The target is PTS sugar transporter subunit IIA from Enorma.

Target sequence: MTQVLVLTHGDFAAGIKSSVDLLLGETDDIGIVALHEGDDIVEFKSKVEQKLEGIDDEEGAFVLVDICGGSPYNTIAQCLQGRNIECLAGVNLPMLIEAVMGARSGKSPQELALLCRTSGEEGIVDVRKRLNIA

Starting nanobody, numbered sequentially along the chain: EVQLQESGGGLVQAGGSLRLSCAASGSISSFYRNGWYRQAPGKQREVVAVITSSGIINYVDSVKGRFTISRDNAKNTVYLQMNSLKPEDTAVYYCNVEKDRIGAIEEWGKGTLVTVSS

Predicted starting complex, target first:
Amino acid sequence: MTQVLVLTHGDFAAGIKSSVDLLLGETDDIGIVALHEGDDIVEFKSKVEQKLEGIDDEEGAFVLVDICGGSPYNTIAQCLQGRNIECLAGVNLPMLIEAVMGARSGKSPQELALLCRTSGEEGIVDVRKRLNIA
Amino acid sequence: EVQLQESGGGLVQAGGSLRLSCAASGSISSFYRNGWYRQAPGKQREVVAVITSSGIINYVDSVKGRFTISRDNAKNTVYLQMNSLKPEDTAVYYCNVEKDRIGAIEEWGKGTLVTVSS
């Protein structure tokens, strides 16, 4: 089963997981690693590597990060070479829901990358326009 | 409760074209996402193309630029136009609909075989 990880600055990973738990019931299949103010980037990378350790290439991982070009992003980018790992930046709640449900249904990291990107894009809606409010 | 029927498969030479159709027994305009998937002999089923209710479209890289997904809500039909076909596109093609991203309610067709000869 594809392993799902969320890497963010601050408590965003825990917060977005709590929203998934509210909607889907409590989950134990989302790994999170947070970078807080004052944290050592080398230690952060070690925590990320520990989450990736023990994941064989057949299972793979799908990683969601908060912002392109940030430290969580840069850390996971260093871990991608030669591994069955896919990563999207710009996580939102529709993306994480899709990742959890898709991983449980046996989708690969590559399939999750396509499907989660699609769900994230679809979930961004101009509400005034959608409701036709002048 | 929605039934899906694929059609349009067949034998075609490399470089040729086929148009797959997926007729739904109910309205597809209310569904969250429609998709085409394929399963080659001895391989797992893979996503090929998806289209959402708002018209967001994504393709797997191996078919981008060659395949086009579309739908006609009035006919309750989803299409896959396949151009520049290659032998590696040989597979059973399945359409699906997803009613709800949270409910995980999916309906699948029975599939249509596409064979691309060299």
């Amino acid at each position: 089963m594809t392993q799902v990880l969320v890497l963010t600055h601050g408590d965003f990973a825990a917060g977005i997981k709590s929203s998934v738990d509210l909607l889907l019931g409590e989950t134990d299949d989302i790994g999170i690693v947070a970078l807080h103010e004052g944290d050592d980037i080398v230690e952060f990378k070690s925590k990320v590597e520990q989450k990736l350790e023990g994941i064989d290439d057949e299972e793979g991982a799908f990683v969601l990060v908060d912002i392109c070009g940030g430290s969580p992003y840069n850390t996971i980018a260093q871990c991608l070479q030669g591994r069955n790992i896919e990563c999207l930046a710009g996580v939102n709640l529709p993306m994480l829901i899709e990742a959890v449900m898709g991983a449980r249904s046996g989708k690969s990291p590559q399939e999750l990358a396509l499907l989660c990107r699609t769900s994230g894009e679809e979930g961004i809606v101009d509400v005034r326009k959608r409701l036709n409010i002048a | 409760e929605v039934q899906l029927q694929e059609s349009g498969g067949g034998l075609v030479q490399a470089g040729g074209s086929l148009r797959l159709s997926c007729a739904a027994s109910g309205s597809i305009s209310s569904f969250y996402r429609n998709g085409w998937y394929r399963q080659a002999p001895g391989k797992q089923r893979e996503v090929v193309a998806v289209i959402t209710s708002s018209g967001i479209i994504n393709y797997v890289d191996s078919v981008k630029g060659r395949f086009t997904i579309s739908r006609d809500n009035a006919k309750n039909t989803v299409y896959l136009q396949m151009n520049s076909l290659k032998p590696e596109d040989t597979a059973v093609y399945y359409c699906n609909v997803e009613k709800d991203r949270i409910g995980a309610i999916e309906e699948w067709g029975k599939g249509t075989l596409v064979t691309v000869s060299s």

Every structure and outcome here was computed by a model, and none was measured in an assay.

The first variant, I56→V in the binder's CDR2, left predicted affinity about where it started. Isoleucine had rested against the target's E121 and E122, and the shorter valine kept only the contact with E121. The position seemed to tolerate a smaller hydrophobic side chain, but with nothing gained, the starting nanobody remained the best design so far.

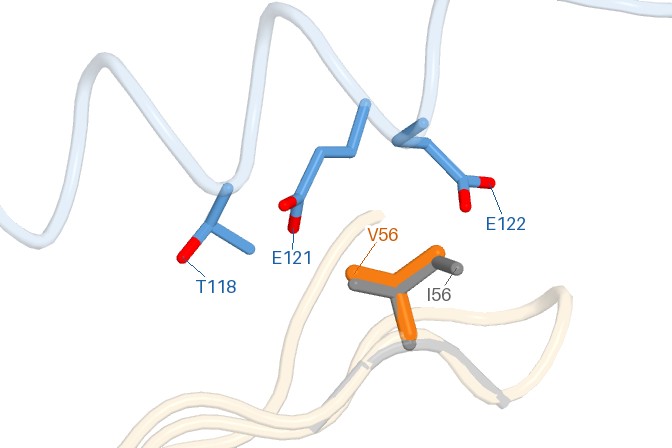
I56→V beside the target's T118, E121 and E122, with the old side chain in gray, the new one in orange and target residues in blue. These views use one predicted model apiece and draw its polar contacts as dashes; the text counts only contacts that most of the models share.

With I56→K, the nanobody was predicted to bind far worse. A lysine next to the target's E121 and E122 might look like a natural charge match, yet the model could no longer place the binder reliably. Perhaps the isoleucine's value lay in covering the carbon stems of those glutamates, a job poorly suited to a flexible, charged residue.

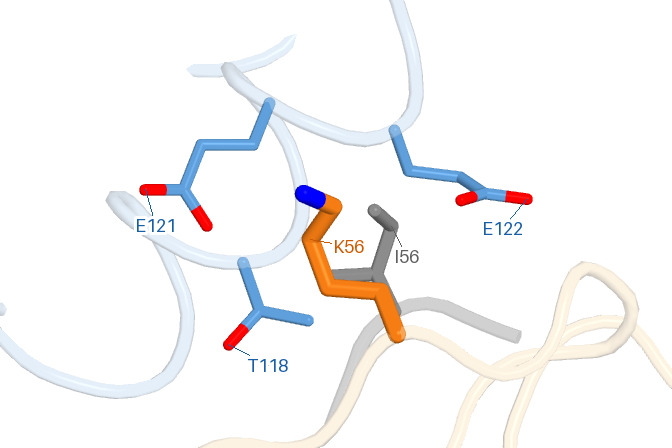
I56→K with the target's T118, E121 and E122.

Predicted binding by the I56→E variant trailed far behind the best design so far. Again, no dependable bound structure emerged. Repulsion from the target's glutamates could have contributed, but since both charges fared badly, the simpler inference was that position 56 needed a nonpolar side chain.

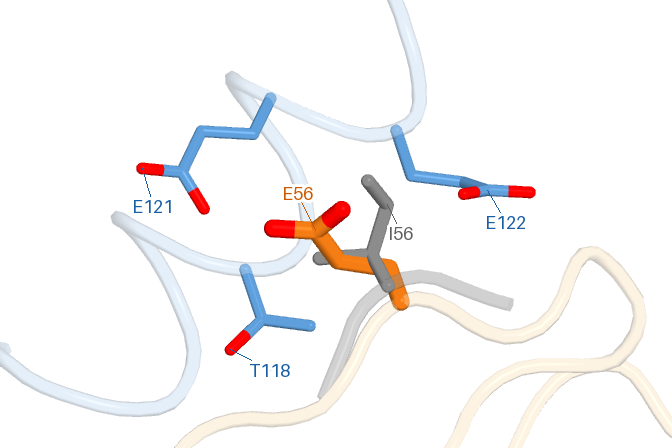
I56→E with the target's T118, E121 and E122.

Pairing R33→K in CDR1 with T52→W in CDR2 put the design behind in the predictions. Lysine preserved the salt bridge to the target's E98 and leaned on L115, but lacked arginine's hydrogen bond to S119. Tryptophan traded threonine's hydrogen bond to the target's E122 for contact with L115, T118 and S119.

Elsewhere, the binder's Y32 and Y37 gained contacts, while its V50 came away from the target's L114 and T118 and its S53 let go of E122. The large ring may have disturbed the seating of CDR2, though the two mutations were not separated.

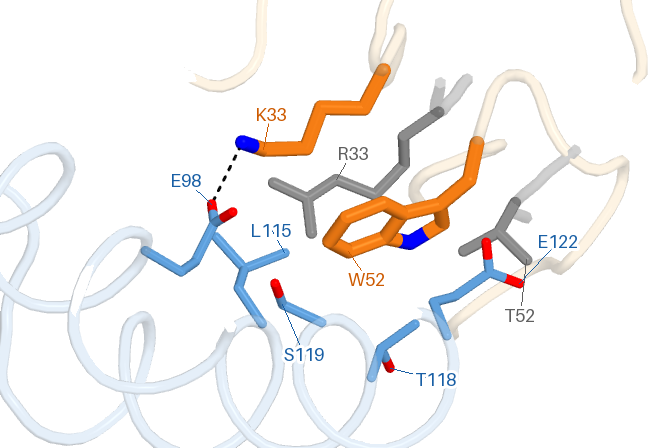
R33→K and T52→W with the target's E98, L115, T118, S119 and E122.

When the binder took on I56→V and N58→I, its predicted engagement was severely impaired. The model found no convincing way to dock it. Because I56→V alone had been tolerated, suspicion fell on N58→I. The CDR2 asparagine had lain against the target's L114 and hydrogen-bonded to T118 and E121, bonds that an isoleucine side chain cannot make.

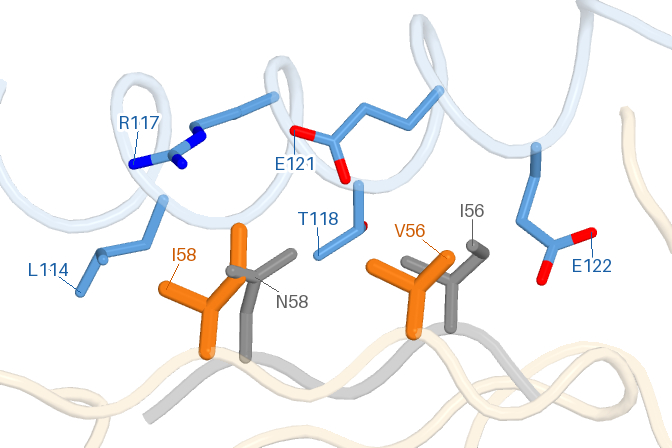
N58→I and I56→V with the target's L114, R117, T118, E121 and E122.

S54→W with Y59→D, both in CDR2, brought a large loss of predicted affinity. The binder's S54 had hydrogen-bonded to the target's E122 through both backbone and side chain, while Y59 only grazed L114. The variant's binding geometry was too uncertain to read. Crowding by tryptophan or an extra negative charge near an acidic surface could each have been responsible.

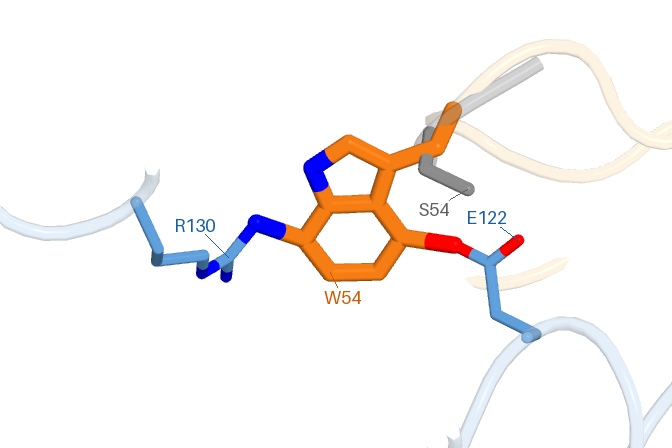
S54→W with the target's E122 and R130.

The CDR1 variant carrying Y32→F and R33→D was predicted to bind about as well as the best design so far. Phenylalanine gave up tyrosine's hydrogen bond to the target's S119 and its contact with E122. Aspartate lost arginine's bonds to E98 and S119 and sat near the like-charged E122. The binder's V50 and S53 lost contacts too.

Meanwhile, framework residue Y37 met the target's K107 and E111, and R45 formed a salt bridge with E111. These may have compensated, but the original CDR1 bonds were evidently dispensable in this variant. Neither mutation was kept.

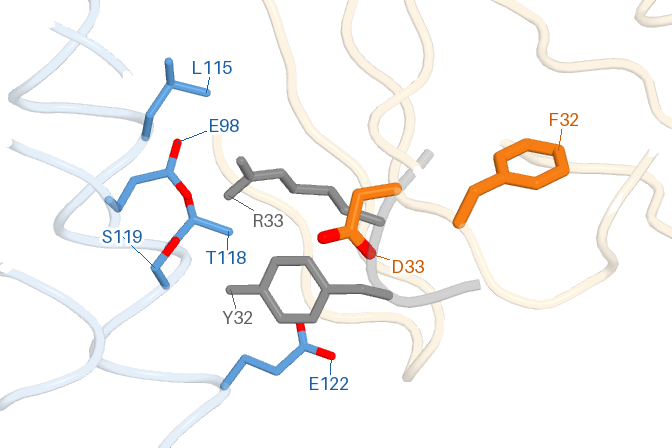
R33→D and Y32→F with the target's E98, L115, T118, S119 and E122.

Predicted binding by the Y59→S variant resembled that of the best design so far. Serine, like tyrosine, merely brushed the target's L114, so the aromatic ring seemed to add little at this edge of the interface. The tyrosine stayed.

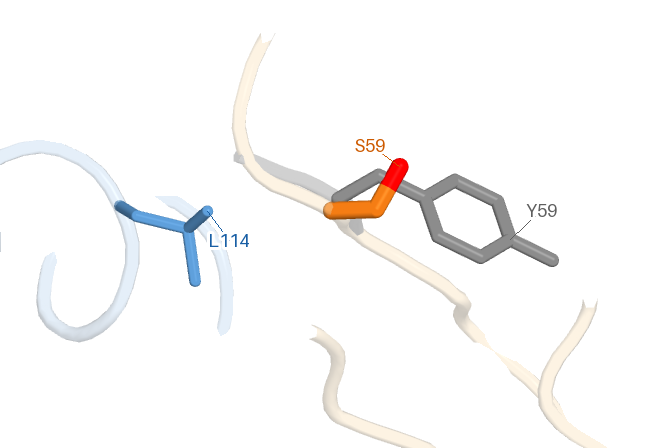
Y59→S with the target's L114.

S53→K in CDR2 came out ahead in the predictions. Serine had hydrogen-bonded to the target's E122, whereas lysine made only glancing contact with it. Farther away, the binder's Y37 settled against the target's K107, and R45 gained a salt bridge to E111. A positive charge may have suited the acidic surroundings, though no salt bridge from the lysine itself appeared. This became the best design so far.

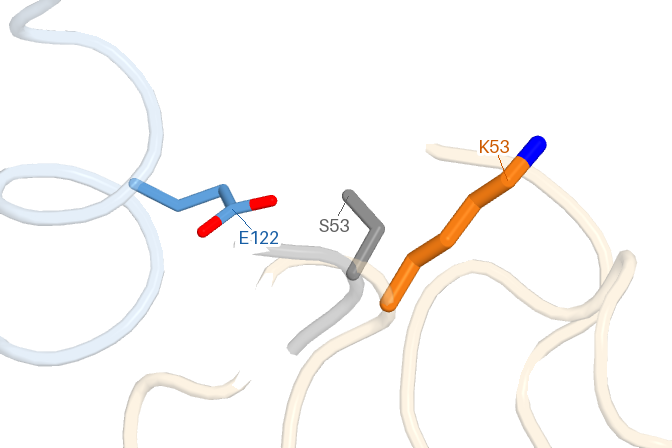
S53→K with the target's E122.

Adding V50→I in CDR2 sharply weakened predicted engagement. Valine had nestled against the target's L114 and T118, while isoleucine met L114 and L115 instead. The binder's R33 lost a hydrogen bond to the backbone of L115, and the new Y37 and R45 contacts disappeared. One extra methylene was apparently enough to shift the binder, suggesting a tight fit here.

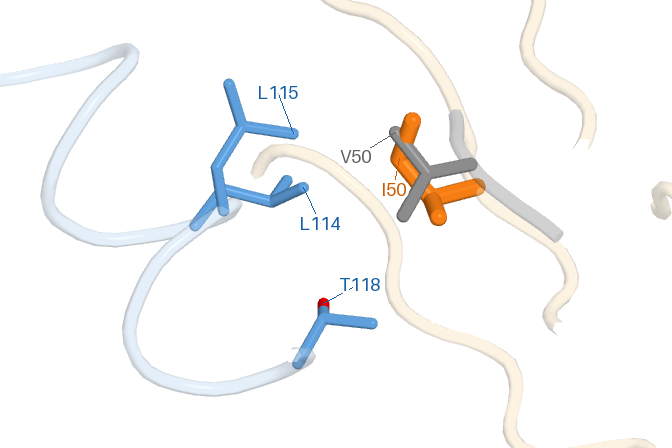
V50→I with the target's L114, L115 and T118.

Y32→W in CDR1 with I102→T in CDR3 lowered predicted affinity. Tryptophan lay against the target's E122 but lacked tyrosine's hydrogen bond to S119. Isoleucine had skimmed the target's hydrophobic L23, L24 and M101, of which the smaller, polar threonine reached only M101. The binder's Y37 and R45 contacts were also lost. Either mutation could have been the cause.

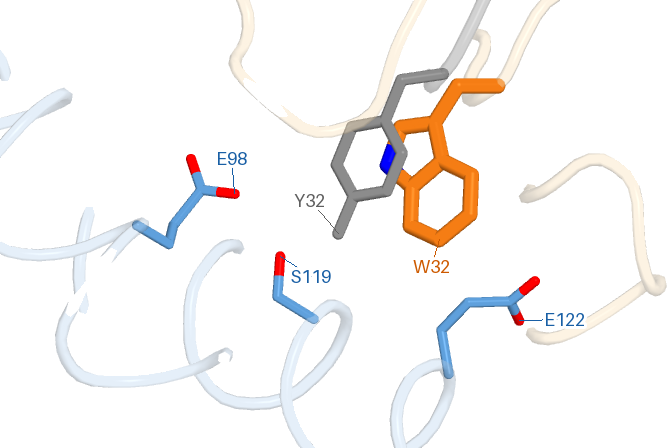
Y32→W with the target's E98, S119 and E122.

With Y59→K, the nanobody was expected to bind worse. Both side chains sat at the fringe of the target's L114 and R117, but the variant lost the Y37 and R45 contacts. Lysine may have been unwelcome near R117. Since uncharged serine had been tolerated, charge seemed a likelier problem than losing the ring, although the local contacts did not settle it.

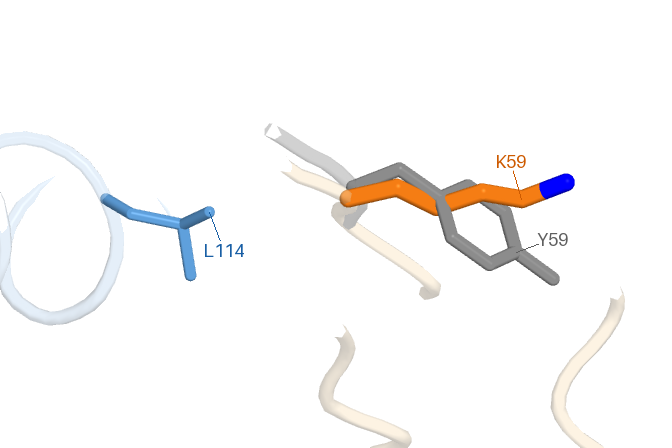
Y59→K with the target's L114.

Predicted binding by the variant with S54→G in CDR2 and G103→S in CDR3 surpassed the best design so far. Serine 54 had hydrogen-bonded to the target's E122, and glycine did so through its backbone. Position 103 stayed in light contact with the target's M101. The binder's I56 gained contact with T118, while R33 lost its hydrogen bonds to L115 and S119.

Glycine's flexibility might have let CDR2 settle more comfortably, but neither mutation was tried alone. Both were carried forward alongside K53.

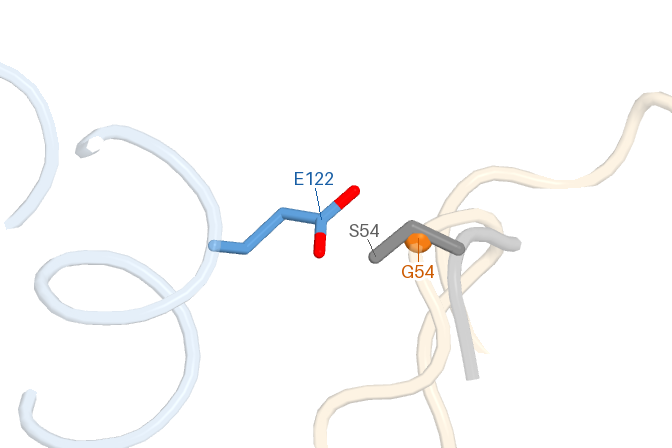
S54→G with the target's E122.

R33→W with T52→Y fell far behind in the predictions. Arginine had formed a salt bridge with the target's E98 and rested on L115, and threonine had hydrogen-bonded to E122. With aromatics at both positions, the model produced no trustworthy complex. Both variants with a ring at position 52 had now fared poorly, hinting at limited room, but each had also changed R33.

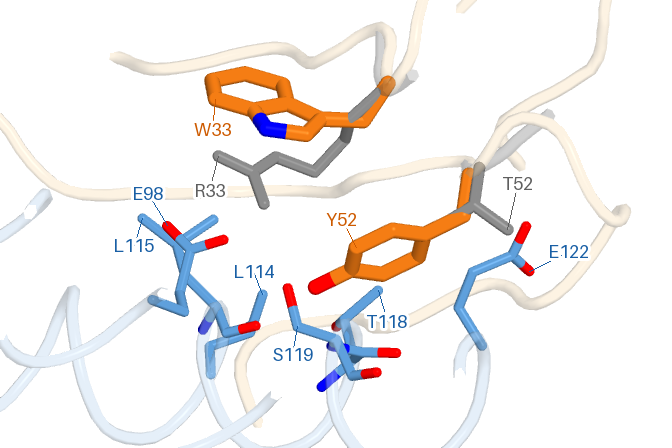
T52→Y and R33→W, laid onto the earlier design's pose, with the target's E98, L114, L115, T118, S119 and E122.

Taking on I56→V and the CDR3 mutation R101→L enhanced the binder's predicted engagement. Valine kept isoleucine's contacts with the target's T118, E121 and E122. Arginine had only grazed the target's I97 and M101, whereas leucine fitted against P94, I97 and E98.

A nonpolar side chain plausibly suited this largely hydrophobic patch. Given that I56→V had been neutral in an earlier background, leucine was the likelier contributor, though it was not tried alone. Both mutations joined the best design so far.

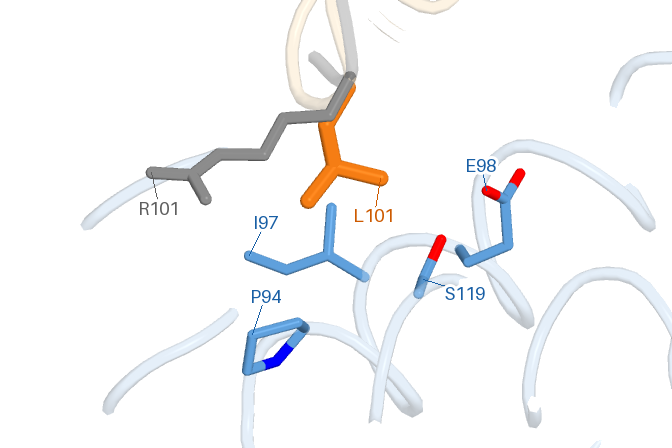
R101→L with the target's P94, I97, E98 and S119.

K53→R left predicted affinity essentially unchanged. Lysine had just reached the target's E122, while arginine lay near the like-charged R130 with no evident penalty. Either basic residue seemed acceptable here, and lysine was retained.

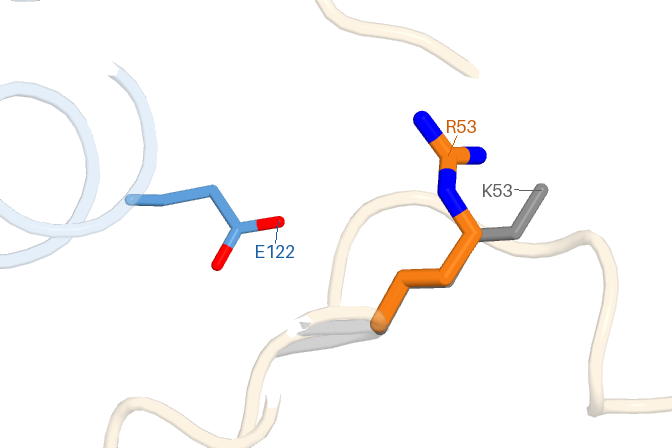
K53→R with the target's E122.

The CDR3 variant with L101→V and I102→V was predicted to bind worse. Valine 101 still met the target's I97 and E98 but no longer reached P94. Valine 102 kept the same faint contacts with L23, L24, I97 and M101. The lost reach at position 101 offered the most visible explanation, although both side chains had been shortened together.

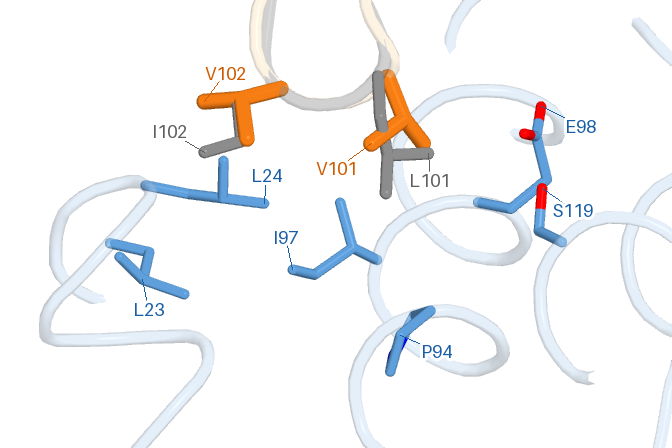
L101→V and I102→V with the target's L23, L24, P94, I97, E98 and S119.

With N34→L in CDR1 and G55→D in CDR2, predicted binding was similar to that of the best design so far. Position 34 had no lasting contact with the target before or after, and position 55 remained at the margin of the target's E122. Both seemed peripheral enough to absorb these changes, and neither was kept.

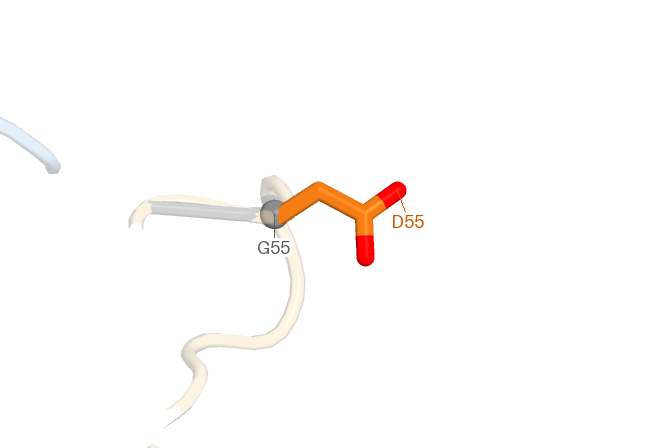
G55→D, with no target residue close enough to be drawn.

The best design overall carried S53→K, S54→G, I56→V, R101→L and G103→S. It was predicted to bind far better than the starting nanobody, with a confidently modelled interface.

Final sequence: EVQLQESGGGLVQAGGSLRLSCAASGSISSFYRNGWYRQAPGKQREVVAVITKGGVINYVDSVKGRFTISRDNAKNTVYLQMNSLKPEDTAVYYCNVEKDLISAIEEWGKGTLVTVSS

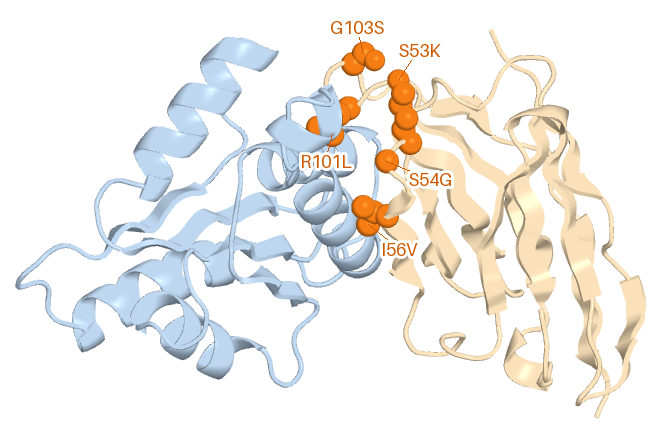
The final complex, with the target in pale blue, the binder in pale orange and the side chains that differ from the start as orange spheres.

For this target, the predictions favored a closely fitted CDR2 against the helical surface formed by L114, T118, E121 and E122. On the binder, that meant valine at 50, valine or isoleucine at 56, and hydrogen bonds from T52, the backbone of G54 and N58, with lysine or arginine at 53. In CDR3, the favored design placed a leucine at 101, long enough to span the target's P94, I97 and E98.

Around these, the binder's Y32 bonded to the target's S119 and its R33 to E98, though one variant did as well without them. Framework residues V47 and R45 engaged the target's E111, while Y37 and CDR3's E106 met K107.

The predictions argued against either charge at binder position 56, isoleucine at 50 and lysine at 59. With less certainty, since these mutations came in pairs, they also disfavored aromatics at 52 or 54, a hydrophobic replacement for N58 and shorter side chains at 101 and 102.